The target was a pyridoxamine 5'-phosphate oxidase N-terminal domain-containing protein from Methanosarcinales.

Target sequence: MKITEEVKEVINNNIVHLATSSKDGKPNVVPVGLCRVISDHELLIVDVFFKKTRKNMEENPRVAIAVEALEELKAYQLKGKAKIFAQGEWTCPNG

Starting minibinder sequence: QEDIDDDDDGDITIFIANITPKTPALRRALMAHLLAAYNGEPRDRLTMRGSTDDYVFEFTFDGDELTIKIRRKRNGEVIFEETIPLRQ

Computed backbone of the complex, before any changes:
Amino acid sequence: MKITEEVKEVINNNIVHLATSSKDGKPNVVPVGLCRVISDHELLIVDVFFKKTRKNMEENPRVAIAVEALEELKAYQLKGKAKIFAQGEWTCPNG
Amino acid sequence: QEDIDDDDDGDITIFIANITPKTPALRRALMAHLLAAYNGEPRDRLTMRGSTDDYVFEFTFDGDELTIKIRRKRNGEVIFEETIPLRQ
Repeated sequence: MKITEEVKEVINNNIVHLATSSKDGKPNVVPVGLCRVISDHELLIVDVFFKKTRKNMEENPRVAIAVEALEELKAYQLKGKAKIFAQGEWTCPNG
Repeated sequence: QEDIDDDDDGDITIFIANITPKTPALRRALMAHLLAAYNGEPRDRLTMRGSTDDYVFEFTFDGDELTIKIRRKRNGEVIFEETIPLRQ
């Protein structure tokens, strides 16, 4: 499945909801403020404050996102697998 | 009950860039920049770098903008680069 230009536009301009579940299938859904389409089959989500959501993705990489554009009465769901980038050391100007 | 467009299993890859501050000092620095952006008052520019085995991340907070750059280590390919407004 490829992300169409219509879906890309909605994702890049609206708040996205990310659904995850535990290994046991307990669902969890959170809004995501920083979500961008980076290819026709890849999304980037920036995780600053995830706790349960991140734990779920570590146990179960299958996720879904939902996004809507109320002005156009459009709604889309995308399903896929999460791939987590681990954070390295931060650099500040002053120690 | 069937979802919209749910004919297949998903094969979208969702990259999760985890930039959660690991120390109190980094948390204070990030929160200070977010508060300054909210108030329209820049502080020092903050560059946050991290890496995994495969990728290098660079997040630069400058005024009310955030620049995100992700580069694949193996071949140097920039797979993502975008500047995003912090006030939406």

All structures and binding outcomes described here were computed rather than measured.

## Candidate 1

On this prediction, changing binder Thr13 to Asp and Lys22 to Glu weakened binding. Thr13 had paired with the backbone of target His41 and Leu43, and Lys22 had rested against target Gln87. No reliable complex emerged. Repulsion between Asp13 and nearby target Glu42 was a possible cause, though neither substitution was tested alone.

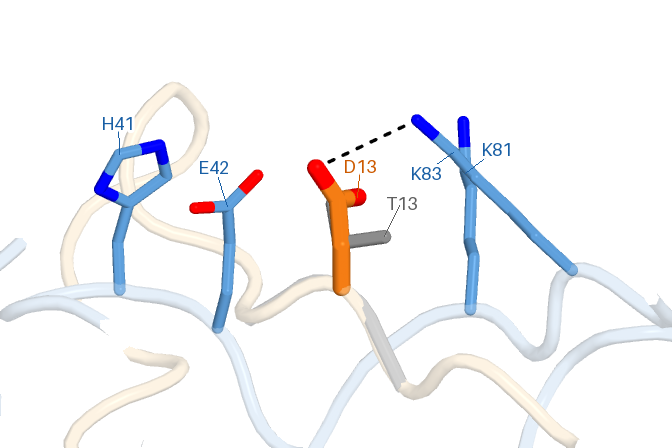
Binder Thr13 (old side chain, gray) to Asp (new, orange), with target His41, Glu42 and Lys83 (blue). In every panel, a dashed line is a polar contact in that particular model; the description keeps to bonds found in a majority of the models.

## Candidate 2

With binder Ile19 to Tyr and Leu66 to Asn, predicted affinity decreased. Tyr19 kept the contacts with target Val46, Asp47 and Val48 and added Trp90, whereas Asn66 lost a marginal contact with target Leu34. Binder Asn18 and Thr20 also lost contacts. The larger ring may have shifted its loop, or the polar Asn66 may have disturbed hydrophobic packing.

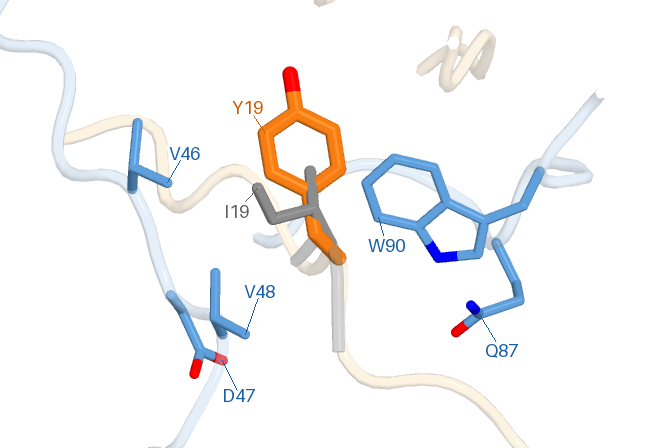
Binder Ile19 to Tyr, with target Val46, Val48 and Trp90.

## Candidate 3

When binder Ile14 to Gln and Ala29 to Pro were introduced, the modelled complex was weaker. Ile14 had nestled among target Leu43, Ile45 and Val63, while Ala29 had no lasting target contact. The variant could not be placed reliably, plausibly because of an amide in a hydrophobic pocket, a proline in a helix, or both.

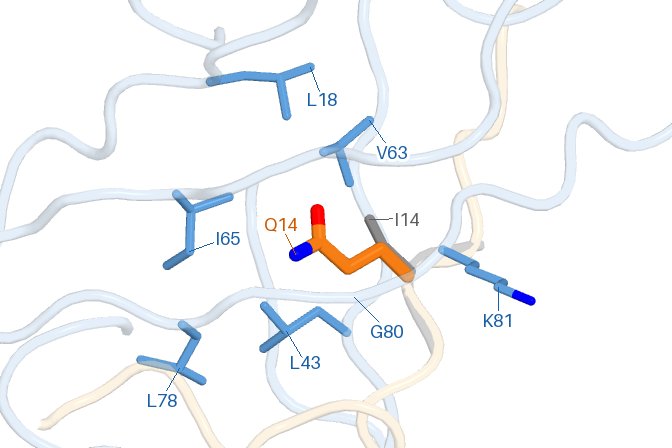
Binder Ile14 to Gln, with target Leu43, Val63 and Ile65.

## Candidate 4

Binder Phe57 to Tyr with Ile68 to Phe was expected to weaken binding. The original residues had lain against target Phe85 and Leu44, respectively. The added hydroxyl or bulk may have fitted these nonpolar surfaces poorly, but the variant's structure was too uncertain to tell.

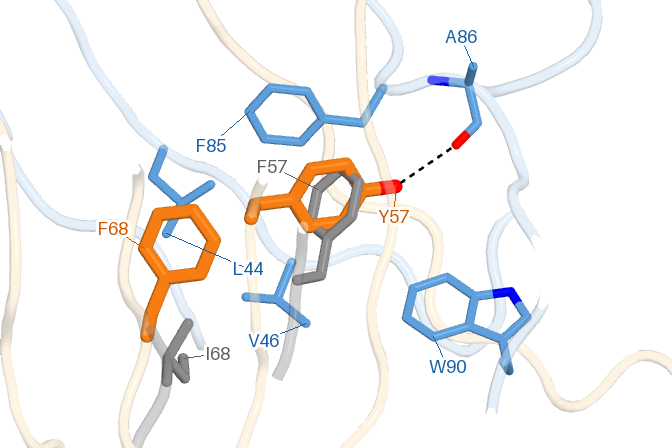
Binder Phe57 to Tyr and Ile68 to Phe, with target Leu44 and Phe85.

## Candidate 5

The Ala17 to Pro variant of the binder lost predicted affinity. Ala17 had touched target Phe85 and formed backbone hydrogen bonds with Ile45 and Asp47. Proline lacks an amide hydrogen and probably interrupted this strand pairing, consistent with the absence of a well-defined complex.

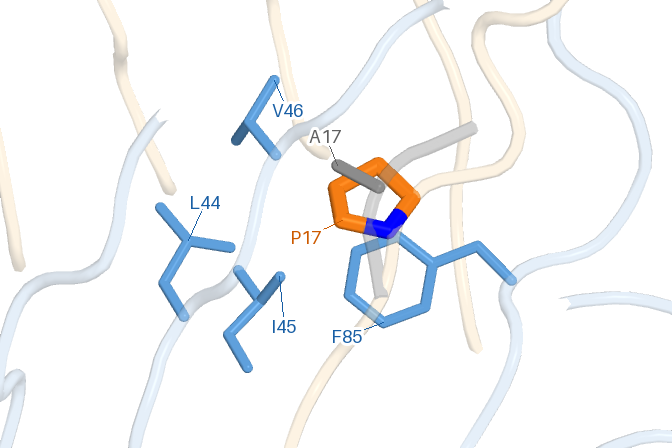
Binder Ala17 to Pro, with target Ile45, Val46 and Phe85.

## Candidate 6

With binder Met48 to Phe and Arg49 to Asn, computed binding was essentially unchanged. Phe48 retained the contact with target Trp90 and added Gly88, while Asn49 replaced glancing contacts with a backbone hydrogen bond to target Glu89. These additions brought no clear benefit, and neither substitution was kept.

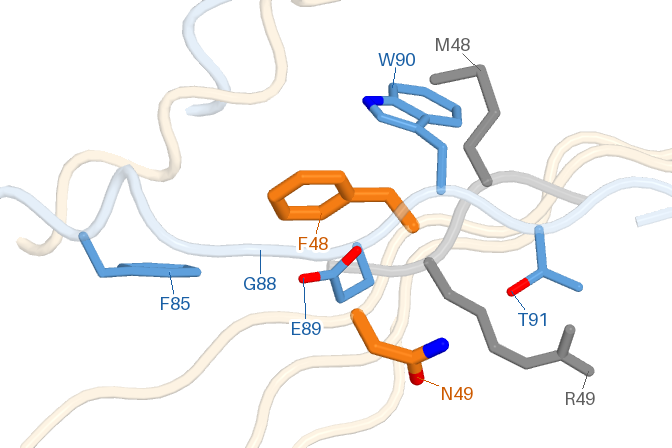
Binder Met48 to Phe and Arg49 to Asn, with target Gly88, Glu89 and Trp90.

## Candidate 7

On this prediction, binder Gly10 to Ser made little difference. Glycine had only brushed target Lys79 and Gly80; serine met target Met1 and Leu78 and hydrogen-bonded to the Lys79 backbone. Contacts from this loop position apparently added little, and the starting sequence remained the best design so far.

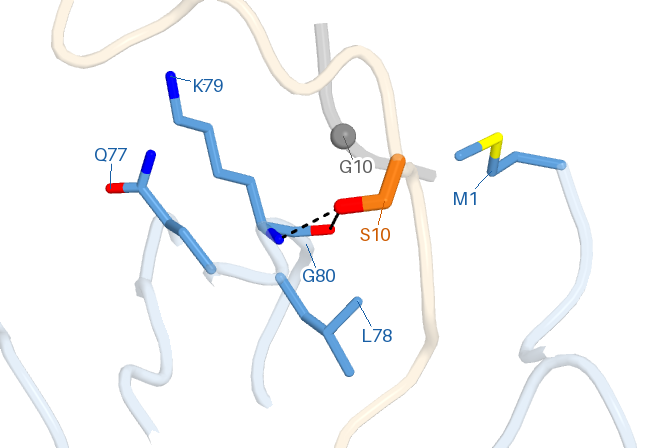
Binder Gly10 to Ser, with target Met1, Leu78 and Lys79.

## Candidate 8

For binder Phe15 to Ala with Ile84 to Val, predicted affinity fell. Phe15 had covered target Ile38, Glu42 and Lys83, and binder Ile84 had leaned on target Arg36. No dependable binding mode was found. Losing the ring from the paired strand seemed the likelier cause, although it was not isolated.

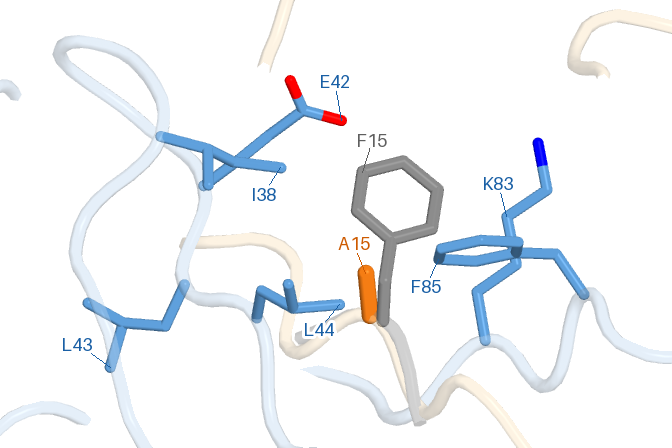
Binder Phe15 to Ala, with target Ile38, Glu42 and Lys83.

## Candidate 9

When binder Tyr55 to Arg was introduced, the modelled complex was tighter. Tyr55 had made no consistent target contact, whereas Arg55 formed a salt bridge with target Glu42. Binder Asn18 also gained a backbone hydrogen bond to target Gln87. The long, positive side chain probably helped by complementing the glutamate, and this became the best design so far.

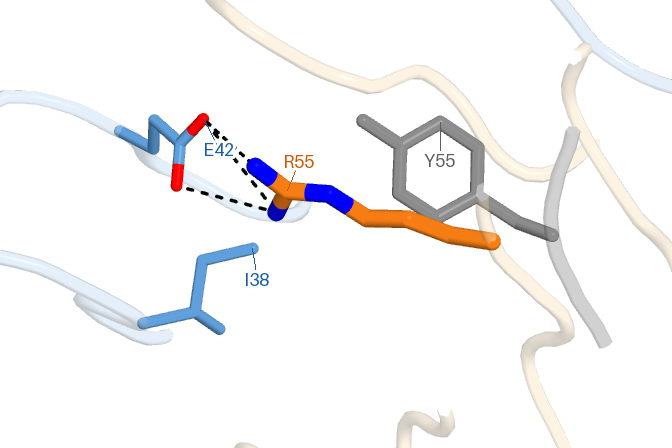
Binder Tyr55 to Arg, with the old binder overlaid on the new pose beside target Ile38 and Glu42.

## Candidate 10

Binder Glu2 to Asp with Ser51 to Val was expected to leave binding about the same. The shorter Asp2 lost contact with target Tyr76, and Val51, like serine, only grazed target Phe85. Both positions appeared peripheral, and the pair was not carried forward.

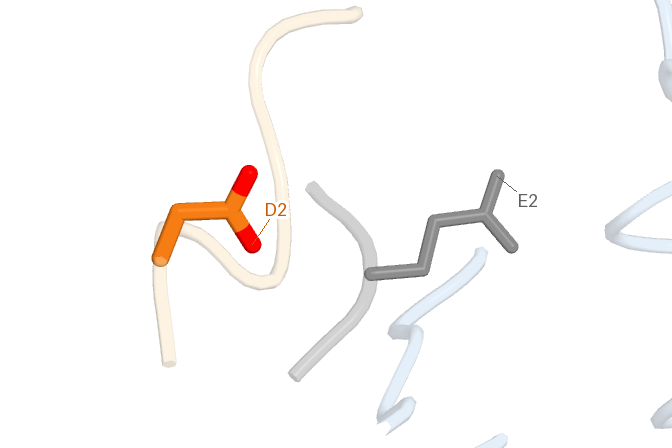
Binder Glu2 to Asp, with the old binder overlaid on the new pose and no target residue close enough to draw.

## Candidate 11

The Ile12 to Ser variant of the binder roughly kept its predicted affinity. Packing against target Ile3, His41, Leu43 and Leu78 disappeared, but backbone hydrogen bonds to Lys79 and Lys81 persisted. At this end of the strand, pairing seemed to matter more than the side chain. Ile12 was retained.

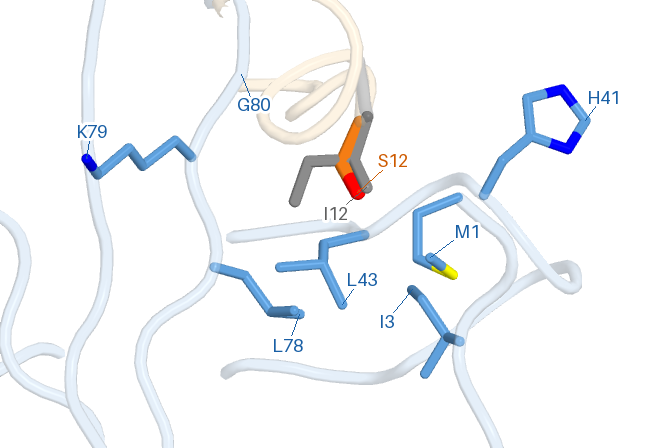
Binder Ile12 to Ser, with target Ile3, His41, Leu43 and Leu78.

## Candidate 12

With binder Arg55 to Tyr and Phe59 to Ile, computed binding was impaired. The salt bridge to target Glu42 gave way to a hydrogen bond and packing, and Ile59 lost the ring's contacts with target Leu44 and Val46. The reversion undid an earlier gain, so the separate cost of Ile59 remained unclear.

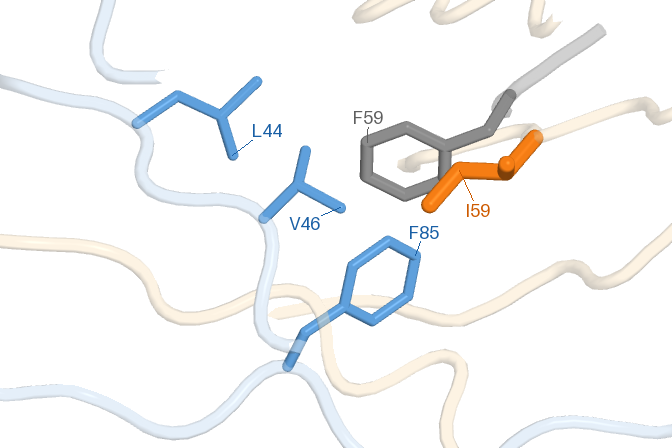
Binder Phe59 to Ile, with target Leu44, Val46 and Phe85.

## Candidate 13

On this prediction, binder Ile16 to Phe weakened binding. The ring still met target Ile45, Met57 and Ile84 and reached Leu18, but lost Asp47 and Phe50. Binder Asn18 also lost backbone hydrogen bonds to target Phe85 and Gln87, suggesting that extra bulk in the pocket displaced the strand's end.

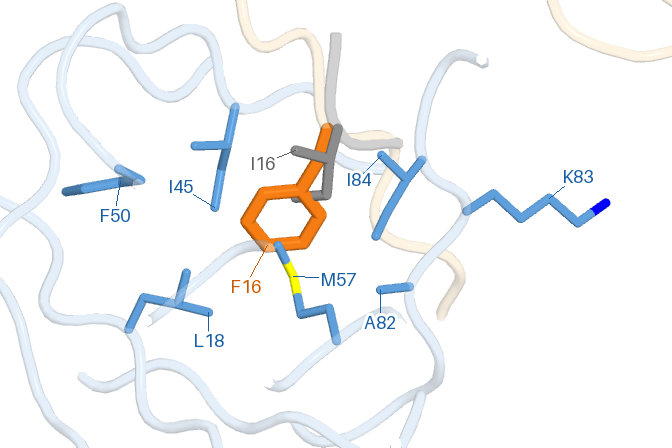
Binder Ile16 to Phe, with target Leu18, Ile45, Phe50 and Met57.

## Candidate 14

With binder Thr13 to Arg and Met48 to Tyr, predicted affinity increased greatly. Arg13 preserved the backbone pairing with target His41 and Leu43 and, like binder Arg55, formed a salt bridge with target Glu42. Tyr48 stayed against target Trp90 and exchanged contact with Gln87 for packing and a hydrogen bond to the Gly88 backbone. Charge complementarity and the polar aromatic could each have contributed, as neither was tested alone. Both substitutions joined Arg55 in the best design so far.

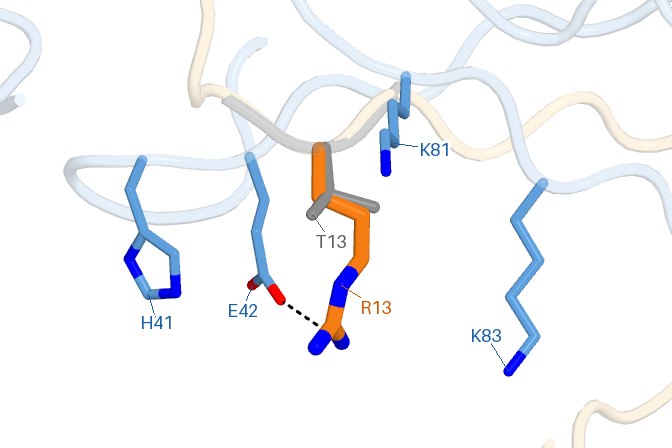
Binder Thr13 to Arg, with target His41, Glu42 and Lys83.

## Candidate 15

When binder Asn18 to Asp and Leu26 to Asp were introduced, the modelled complex was weaker. Asp18 turned a hydrogen bond with target Arg54 into a salt bridge but lost backbone pairing with Phe85. Asp26 still touched target Trp90, while binder Leu30 parted from target Val48. Lost pairing, or a charge against the tryptophan, may have outweighed the salt bridge.

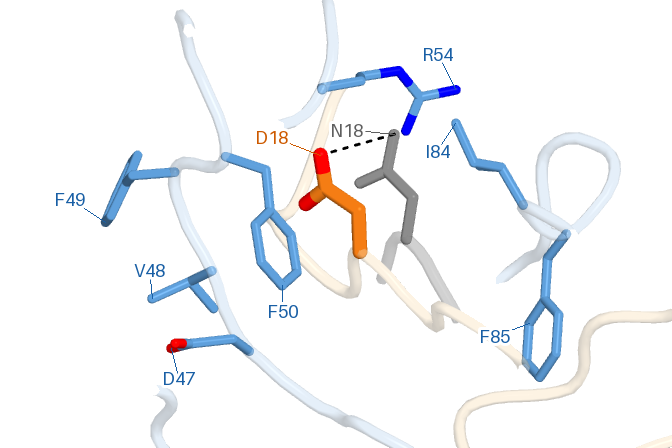
Binder Asn18 to Asp, with target Phe50, Arg54 and Phe85.

## Candidate 16

Binder Phe15 to Ile with Leu26 to Asp was expected to weaken binding. Ile15 kept its backbone pairing and contact with target Leu44 and gained Phe85, but lost Ile38, Glu42 and Lys83. Asp26 again lay against target Trp90, and binder Leu30 again lost target Val48. This recurrence suggested that Asp26 unsettled the helix's packing, although the smaller Ile15 may also have contributed.

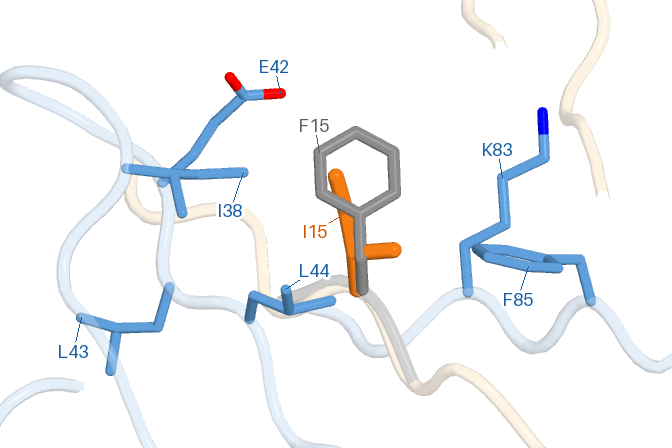
Binder Phe15 to Ile, with target Ile38, Glu42, Leu44 and Phe85.

The best design overall was candidate 14, which carried Thr13 to Arg, Met48 to Tyr and Tyr55 to Arg and was predicted to bind far better than the start.

Final sequence: QEDIDDDDDGDIRIFIANITPKTPALRRALMAHLLAAYNGEPRDRLTYRGSTDDRVFEFTFDGDELTIKIRRKRNGEVIFEETIPLRQ

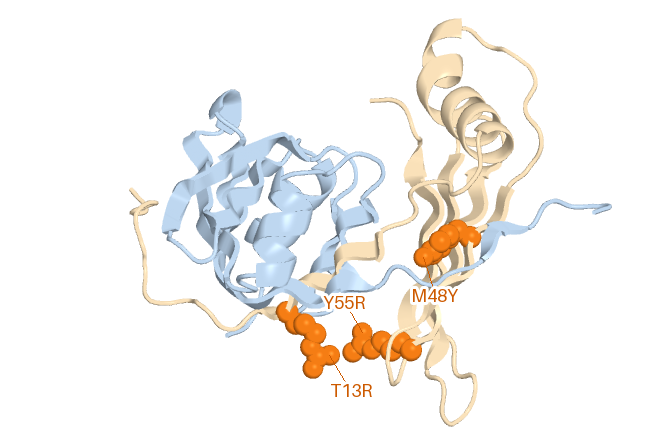
The final complex, with the target pale blue, the binder pale orange and the side chains differing from the start as orange spheres.

The predictions favored a binder whose residues 12 to 19 paired with target backbone on both sides. Along this stretch, they preferred isoleucine at 14 and 16 for the hydrophobic surface around target Ile45, and phenylalanine at 15, while position 12 tolerated serine. They also favored arginine at binder positions 13 and 55 facing target Glu42, tyrosine at 48 beside target Gly88 and Trp90, and nonpolar residues at binder positions 19, 26, 57, 59 and 68.

Single substitutions argued against proline at binder position 17 and extra bulk at 16. Paired substitutions argued, less certainly, against aspartate at 13 or 26, a polar residue at 14, and removal of the rings at 15 or 59.